Q: The target is a DUF86 domain-containing protein from Bacteroidales.

Its sequence is: MSYNKELAINILKQIEKAILLIQNRTLEIHSASDFLTNPDNVEKLDAACMQFIAIGESLKGLDKVTNKELLSTDSNIPWSRIMGLRDIIAHHYFDIDAEEIWWIIENELEPLLKAVQAFIHKLSL

The starting antibody Fv, numbered sequentially along each chain, is: VH: QVQLVQSGAEVKKPGASVKVSCKAFGYNVVDYPIHWVRQAPGQGLEWVGWIVFGSGNTRYAQKFQGRVTMTRDTSISTAYMELSRLRSDDTAVYYCARGATEWRLRAFGYWGQGTMVTVSS VL: DIQMTQSPSSVSASVGDRVTIACQASQSVYKRLNWYQQRPGKAPQLLIYKASNLQSGVPSRFSGSGSGTDFTLTINSLQPEDFATYYCQQSLSTPLTFGGGTKLEIK

Predicted starting complex, target first:
Amino acid sequence: MSYNKELAINILKQIEKAILLIQNRTLEIHSASDFLTNPDNVEKLDAACMQFIAIGESLKGLDKVTNKELLSTDSNIPWSRIMGLRDIIAHHYFDIDAEEIWWIIENELEPLLKAVQAFIHKLSL
Amino acid sequence: QVQLVQSGAEVKKPGASVKVSCKAFGYNVVDYPIHWVRQAPGQGLEWVGWIVFGSGNTRYAQKFQGRVTMTRDTSISTAYMELSRLRSDDTAVYYCARGATEWRLRAFGYWGQGTMVTVSS
Amino acid sequence: DIQMTQSPSSVSASVGDRVTIACQASQSVYKRLNWYQQRPGKAPQLLIYKASNLQSGVPSRFSGSGSGTDFTLTINSLQPEDFATYYCQQSLSTPLTFGGGTKLEIK
Repeated sequence: MSYNKELAINILKQIEKAILLIQNRTLEIHSASDFLTNPDNVEKLDAACMQFIAIGESLKGLDKVTNKELLSTDSNIPWSRIMGLRDIIAHHYFDIDAEEIWWIIENELEPLLKAVQAFIHKLSL
Repeated sequence: QVQLVQSGAEVKKPGASVKVSCKAFGYNVVDYPIHWVRQAPGQGLEWVGWIVFGSGNTRYAQKFQGRVTMTRDTSISTAYMELSRLRSDDTAVYYCARGATEWRLRAFGYWGQGTMVTVSS
Repeated sequence: DIQMTQSPSSVSASVGDRVTIACQASQSVYKRLNWYQQRPGKAPQLLIYKASNLQSGVPSRFSGSGSGTDFTLTINSLQPEDFATYYCQQSLSTPLTFGGGTKLEIK
């Protein structure tokens, strides 16, 4: 490996923290309609979107730091779609698709967390 | 060009199982789930469930829970739906489908050609 | 589960007519409502997504409207190739559910 492992681990830990924050803040959300039904849950949707923007940016930065050699080792994660979240959310902020955000939380967030944690472990050896 | 190609028609007896395949072309399969939708002869459309290629995560309509198993093989871009303990009212065309874009995963812009499954004694 | 009810179940119309198909959800789906066309012996094709957005390649004579529980598909200047069955579908929550269909017959 020809990149700074310590910097890569630091970025990965920031991503891990953001994922755990989304999961903890959305424990009471069970459907896309839950995000849409009251102001408190709309705030949870907004907070999740901000964290997804940060995750997308940090993954782009991680790819740069690692010369695209780390993320590509896990072909089961939709990296390009997750990295694209920033642009999608920014373009649709006032009419955000709650069902697409919920899709990510429901189906993709835990696999992403496990992949990030596995990378931290691998690089720490 | 996005394309979904399904396995051929099946004739089964009550109590048997069927496994239908759906091979995806023209896109990165980990970016999109595959949905399964069925249509009994002369009837409307019924969502069966989805599978996520990357994680293998599934969601099934409650009606099929316990009888349907969805799997995939990412290396050959193929999703599978297996339905067990078949009955005559499982006779239908089974479609696989994909969302129109990576941000409209639940509006089915691409469909397989359908697989007729006939359950008769 | 969110039930989707379509009306009418069938309609006969002439080429050039304006046809309106209604879809009602058992609870609000906001704008998460899609429309499909299915020609006999073929897979469904997406026409409209998010209530009113025309899918690429779909003729402009098709339009969708509505939000909440009440939705409408409109076909202006009906053409012979529009003979098909039309389905609405809510995309808000699982199980994803379809209306019972509206069969359009051309006189």

A: Every structure and outcome here is a computed prediction, not a laboratory measurement.

Q: What does heavy-chain Trp103→Tyr do? This CDR-H3 tryptophan rests against target Leu85 and Ile88.

A: The modelled interaction gets stronger, and this variant becomes the baseline. The antibody shifts, giving up some light-chain packing, while the tyrosine packs against target Glu99 and hydrogen-bonds to it. Heavy-chain Ser55 also gains a bond to the backbone of target Asn107. A smaller ring with a hydroxyl may suit this partly polar surface.

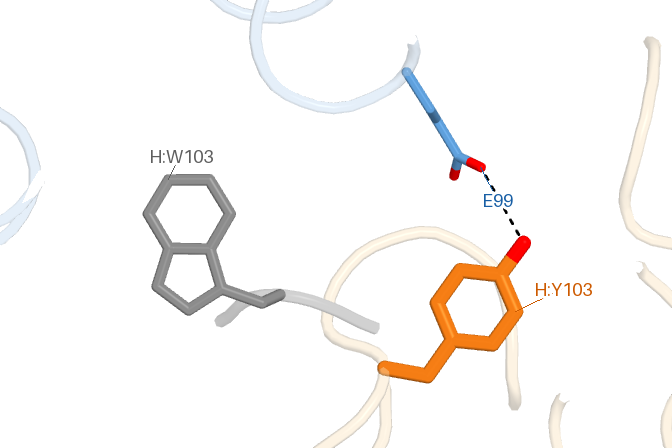
Heavy-chain Trp103→Tyr beside target Glu99, with the old binder laid onto the new pose, the old side chain gray, the new one orange and the target blue. Throughout, dashed lines are the polar contacts of just the one model drawn; the text follows the consensus of the predictions, so the two can differ.

Q: Heavy-chain Pro33, in CDR-H1, lies against target Trp103. What about Pro33→Ala?

A: Binding becomes far less likely, by the model, so proline stays. No reliable pose emerges, leaving it unclear whether packing or loop shape is responsible.

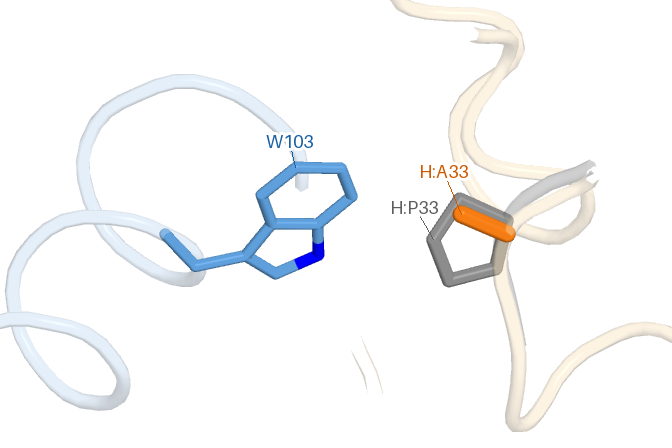
Heavy-chain Pro33→Ala near target Trp103, with the variant laid onto the earlier pose.

Q: And heavy-chain Asn57→Ser, where the CDR-H2 asparagine hydrogen-bonds to target Asn107?

A: The modelled interaction gets much weaker, and the antibody cannot be placed with confidence. Serine may be too short to make that bond.

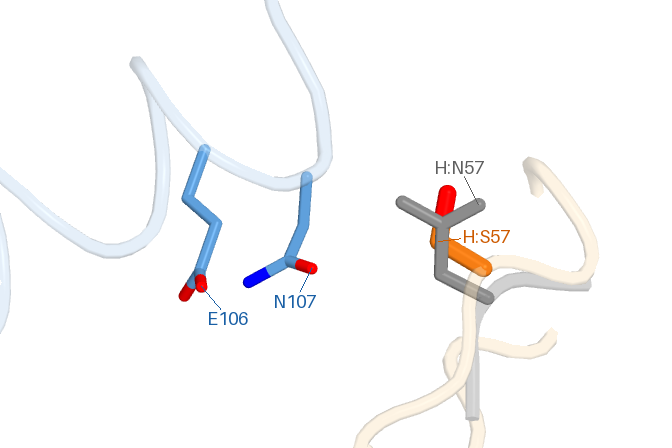
Heavy-chain Asn57→Ser with target Glu106 and Asn107.

Q: Light-chain Ser91, in CDR-L3, only grazes target Glu99. How does Ser91→Arg fare?

A: By the model, it is far less likely to bind, and its pose is uncertain. Although the charge complements glutamate, there may be no room for arginine.

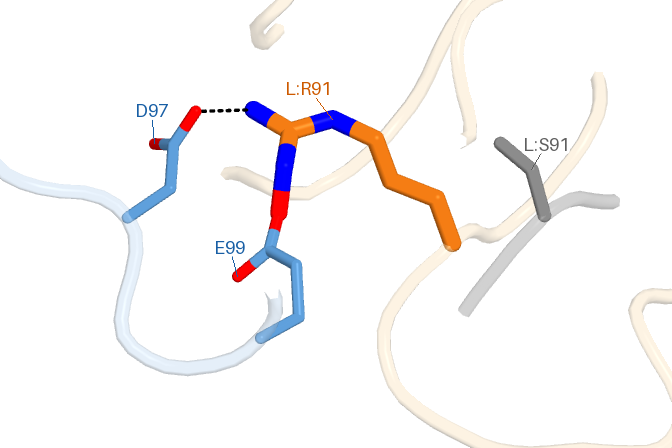
Light-chain Ser91→Arg with target Asp97 and Glu99.

Q: Heavy-chain Arg59, in CDR-H2, forms a salt bridge with target Glu106. What happens with Arg59→His?

A: The modelled interaction weakens, so arginine is kept. Histidine hardly reaches Glu106, and the light chain gains packing while the heavy chain loses some. A shorter, mostly neutral side chain probably cannot replace the salt bridge.

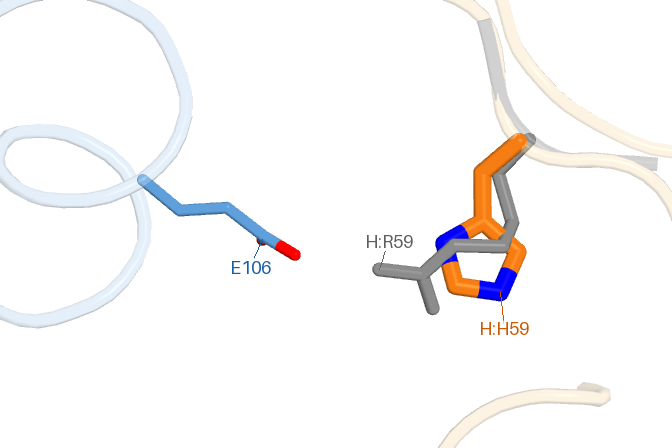
Heavy-chain Arg59→His beside target Glu106.

Q: Suppose heavy-chain Val30→Tyr and Trp50→Gln come together. The CDR-H1 valine touches target Asn76 and Pro78, and the CDR-H2 tryptophan meets target Trp103.

A: The pair is much less likely to bind, by the model, and has no dependable pose. Tyrosine could crowd its neighbours, or glutamine could forfeit aromatic packing, but the effects cannot be separated.

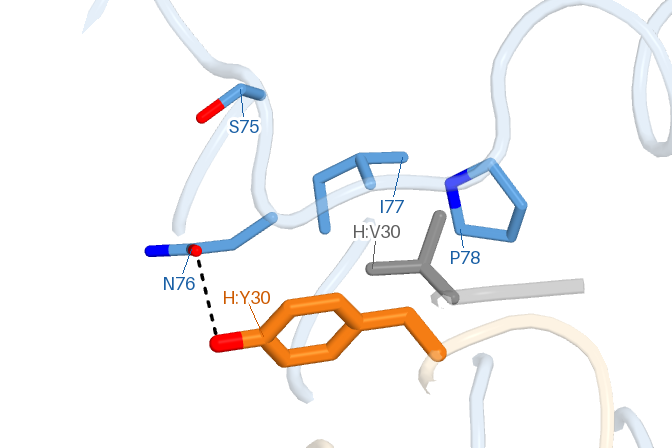
Heavy-chain Val30→Tyr with target Ser75, Asn76, Ile77 and Pro78.

Q: What about heavy-chain Val52→Ala? That CDR-H2 valine contacts target Trp103 and Asn107.

A: The modelled interaction is essentially unchanged, and the baseline keeps valine. Alanine still touches target Trp103, while heavy-chain Trp50 picks up the packing against Asn107, perhaps compensating.

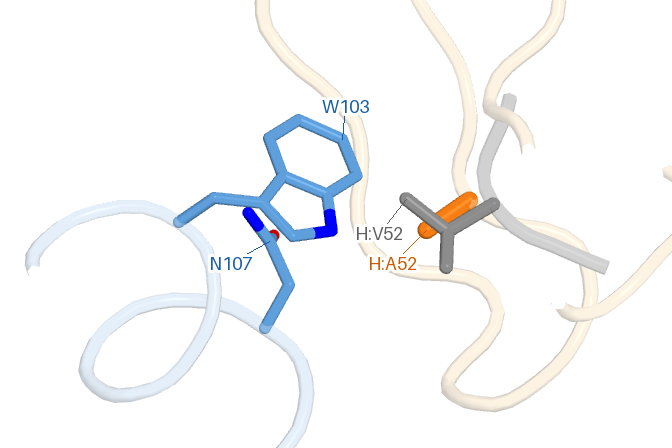
Heavy-chain Val52→Ala with target Trp103 and Asn107.

Q: Heavy-chain Arg106, in CDR-H3, lies against target Glu99 in a salt bridge. What does Arg106→Glu do?

A: It greatly weakens the modelled interaction, leaving no trustworthy pose. The likely cause is that an attraction becomes a repulsion between two carboxylates.

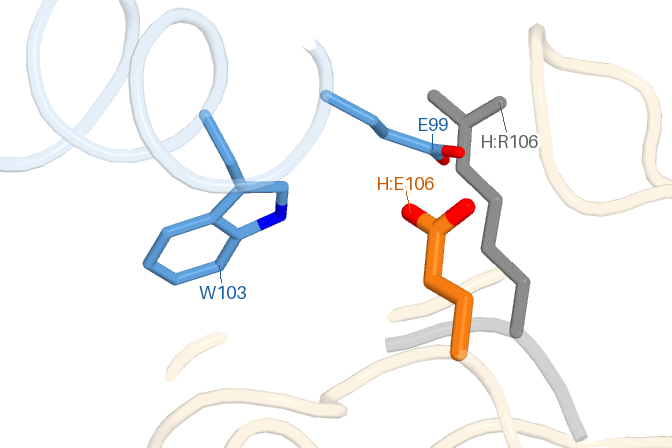
Heavy-chain Arg106→Glu with target Glu99 and Trp103.

Q: How about heavy-chain Ser55→Arg with Arg104→Lys? The CDR-H2 serine bonds to the backbone of target Asn107. The CDR-H3 arginine forms a salt bridge with target Glu100 and touches the like-charged target Arg81.

A: By the model, this variant is far less likely to bind. Its placement is unresolved, and this comparison alone cannot assign the loss to either substitution.

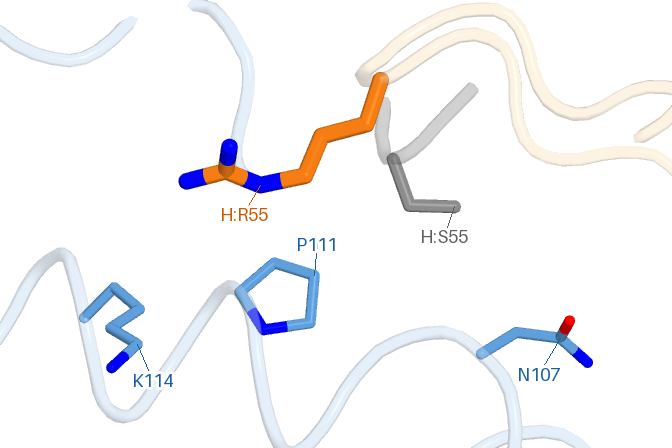
Heavy-chain Ser55→Arg with target Asn107, Pro111 and Lys114.

Q: And heavy-chain Arg104→Lys alone, starting from those same contacts with target Glu100 and Arg81?

A: The modelled interaction gets weaker, though less so than with the pair, suggesting that Ser55→Arg adds harm. Lysine only brushes Glu100. The pose shifts, and heavy-chain Tyr103 leaves target Glu99 for the backbone of target Arg81 and Leu85. Arginine stays, its broad charged tip probably holding Glu100 better.

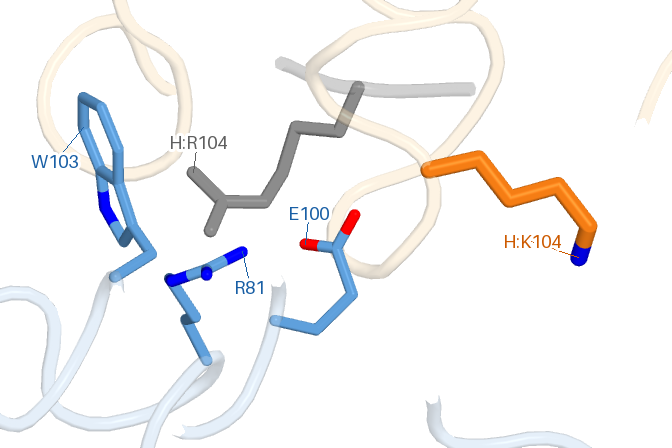
Heavy-chain Arg104→Lys with target Arg81, Glu100 and Trp103.

Q: What does heavy-chain Ser55→Thr do, given the serine's bond to the backbone of target Asn107?

A: Binding is less likely, by the model, so serine remains. Threonine touches target Pro111 but loses the hydrogen bond. Its extra methyl may turn the hydroxyl out of position.

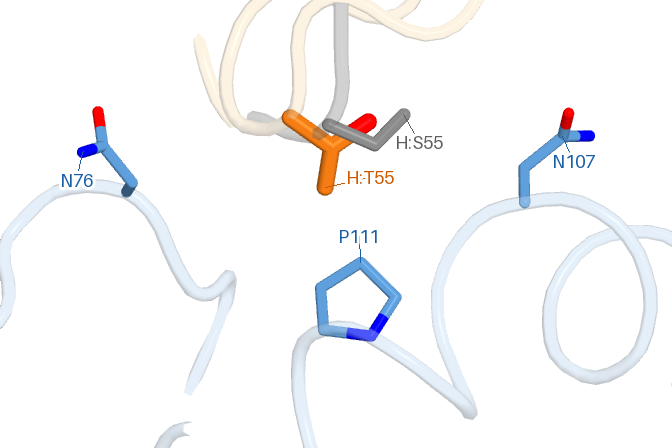
Heavy-chain Ser55→Thr with target Asn76, Asn107 and Pro111.

Q: Light-chain Arg32, in CDR-L1, forms salt bridges with target Asp97 and Glu99. What follows from Arg32→Glu?

A: The modelled interaction becomes far weaker, with no settled pose. The two target acids probably repel an added negative charge.

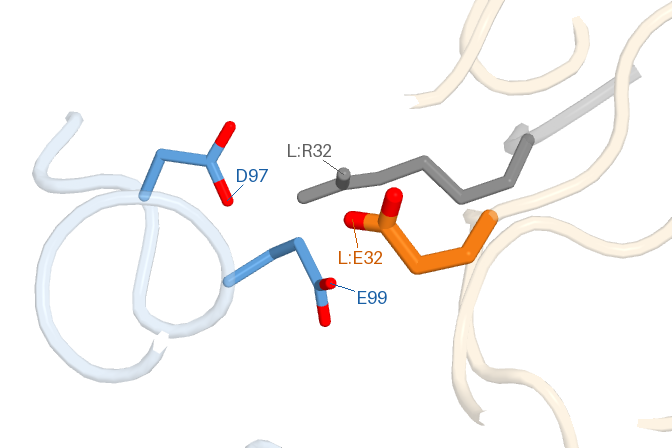
Light-chain Arg32→Glu with target Asp97 and Glu99.

Q: What if heavy-chain Pro33→Ala is combined with light-chain Ser93→Asp? The proline meets target Trp103, while the CDR-L3 serine has no consistent target contact.

A: The modelled interaction strengthens, and both substitutions enter the baseline. Alanine still touches target Trp103. The aspartate hydrogen-bonds to the backbone of target Ala32 and Ser33 and to the Ser33 side chain, while light-chain Tyr30 engages target Leu36. A carboxylate suits the exposed backbone NH groups at the start of a helix. Since Pro33→Ala alone fares badly, aspartate plausibly drives the gain, though the two may act together.

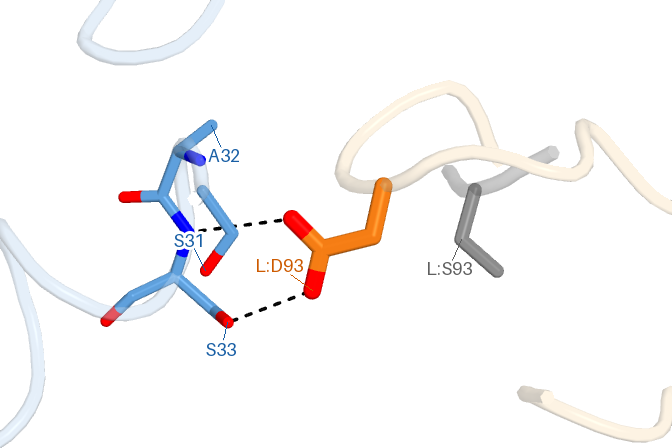
Light-chain Ser93→Asp with target Ser31, Ala32 and Ser33.

Q: Light-chain Arg32 now packs against target Glu99 and keeps that salt bridge. What about Arg32→Ser?

A: This variant is more likely to bind, by the model, and becomes the baseline. The new serine hydrogen-bonds to Glu99, and so does light-chain Ser91. A small side chain may let the glutamate settle between two hydroxyls, making a positive charge unnecessary here.

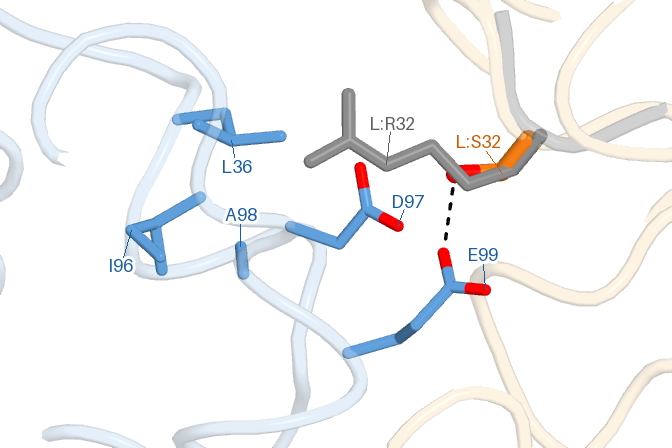
Light-chain Arg32→Ser with target Leu36 and Ile96 through Glu99.

Q: Take heavy-chain Leu105→Lys with light-chain Asp93→Ser. The CDR-H3 leucine touches target Trp103 and bonds through its backbone to target Glu100, and the aspartate holds target Ala32 and Ser33.

A: Together they make the modelled interaction much weaker, and neither is kept. Lysine retains the leucine's contacts and adds a salt bridge to Glu100, but sits near the positive target Arg81. Serine loses the aspartate's bonds. Repulsion, lost hydrogen bonds or both could be responsible.

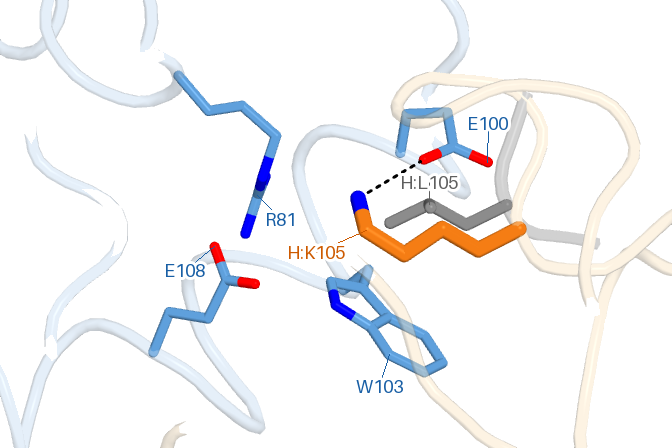
Heavy-chain Leu105→Lys with target Arg81, Glu100, Trp103 and Glu108.

Q: Heavy-chain Asp31, in CDR-H1, lies against target Arg81 and bonds to it through its own backbone. How does Asp31→Glu fare?

A: By the model, it is less likely to bind, so aspartate stays. Glutamate merely skims target Pro78, Ser80 and Arg81, and heavy-chain Glu102 and Tyr103 also lose contacts with Arg81. With the charge unchanged, the extra length probably disturbs the fit.

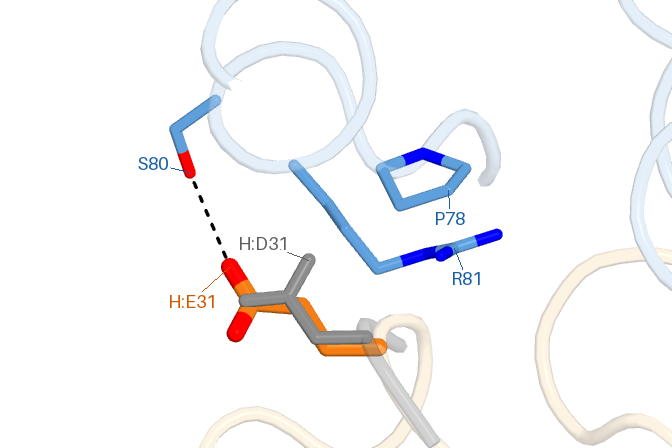
Heavy-chain Asp31→Glu with target Pro78, Ser80 and Arg81.

Q: And light-chain Ser32→Val, where the serine hydrogen-bonds to target Glu99?

A: The modelled interaction weakens sharply, and no convincing pose is found. Valine's branched, nonpolar side chain cannot donate that bond and may crowd the glutamate.

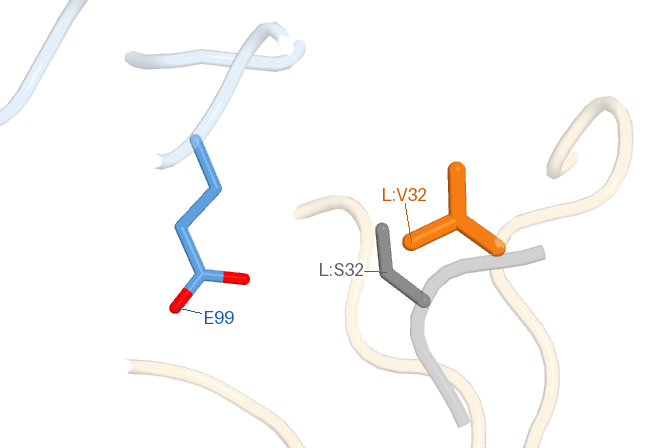
Light-chain Ser32→Val beside target Glu99.

Q: Which variant ranks highest overall?

A: The one carrying heavy-chain Pro33→Ala and Trp103→Tyr with light-chain Arg32→Ser and Ser93→Asp. Its modelled interaction is far stronger than the starting design's, and its interface is confidently predicted.

Its sequence is: VH: QVQLVQSGAEVKKPGASVKVSCKAFGYNVVDYAIHWVRQAPGQGLEWVGWIVFGSGNTRYAQKFQGRVTMTRDTSISTAYMELSRLRSDDTAVYYCARGATEYRLRAFGYWGQGTMVTVSS VL: DIQMTQSPSSVSASVGDRVTIACQASQSVYKSLNWYQQRPGKAPQLLIYKASNLQSGVPSRFSGSGSGTDFTLTINSLQPEDFATYYCQQSLDTPLTFGGGTKLEIK

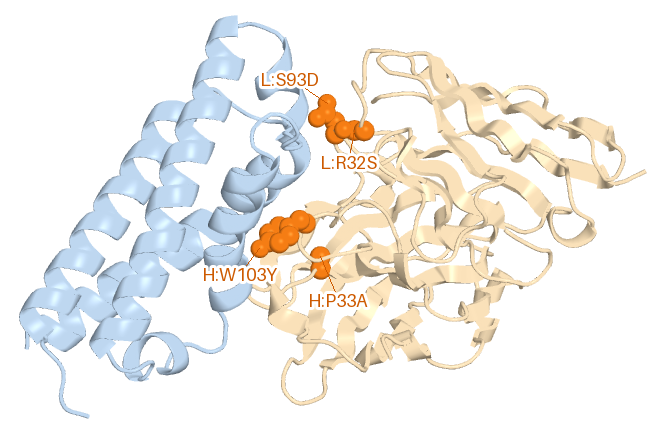
The whole final complex, with the target pale blue, the binder pale orange and the side chains that differ from the start as orange spheres.

Q: What does this target want from a binder?

A: The predictions favor nonpolar packing around target Trp103, supplied by heavy-chain Ala33, Trp50, Val52 and Leu105. Position 52 tolerates alanine, whereas alanine at 33 is favored only alongside light-chain Asp93. At heavy-chain 103 they prefer tyrosine, which ends up against target Arg81, Leu85 and Ile88, bonding to the backbone of the first two. Heavy-chain Asp31 and Glu102 also hold Arg81.

For the target's acids, they favor heavy-chain Arg59 and Arg106, which finally pair with Glu106, and heavy-chain Arg104, which pairs with Asp97. Light-chain Lys50 bridges to target Asp95 and Asp97. Target Glu99 is better served by small hydroxyls at light-chain 32 and 91. Backbone hydrogen bonds hold the edges, from heavy-chain Asn57 to target Asn107 and from light-chain Asp93 to target Ala32 and Ser33.

The predictions disfavor negative charge at heavy-chain 106 or light-chain 32, valine at light-chain 32, and added bulk at light-chain 91 or heavy-chain 55. Even conservative substitutions at heavy-chain 31, 57 and 104 weaken the modelled interaction, so length and shape appear to matter alongside charge.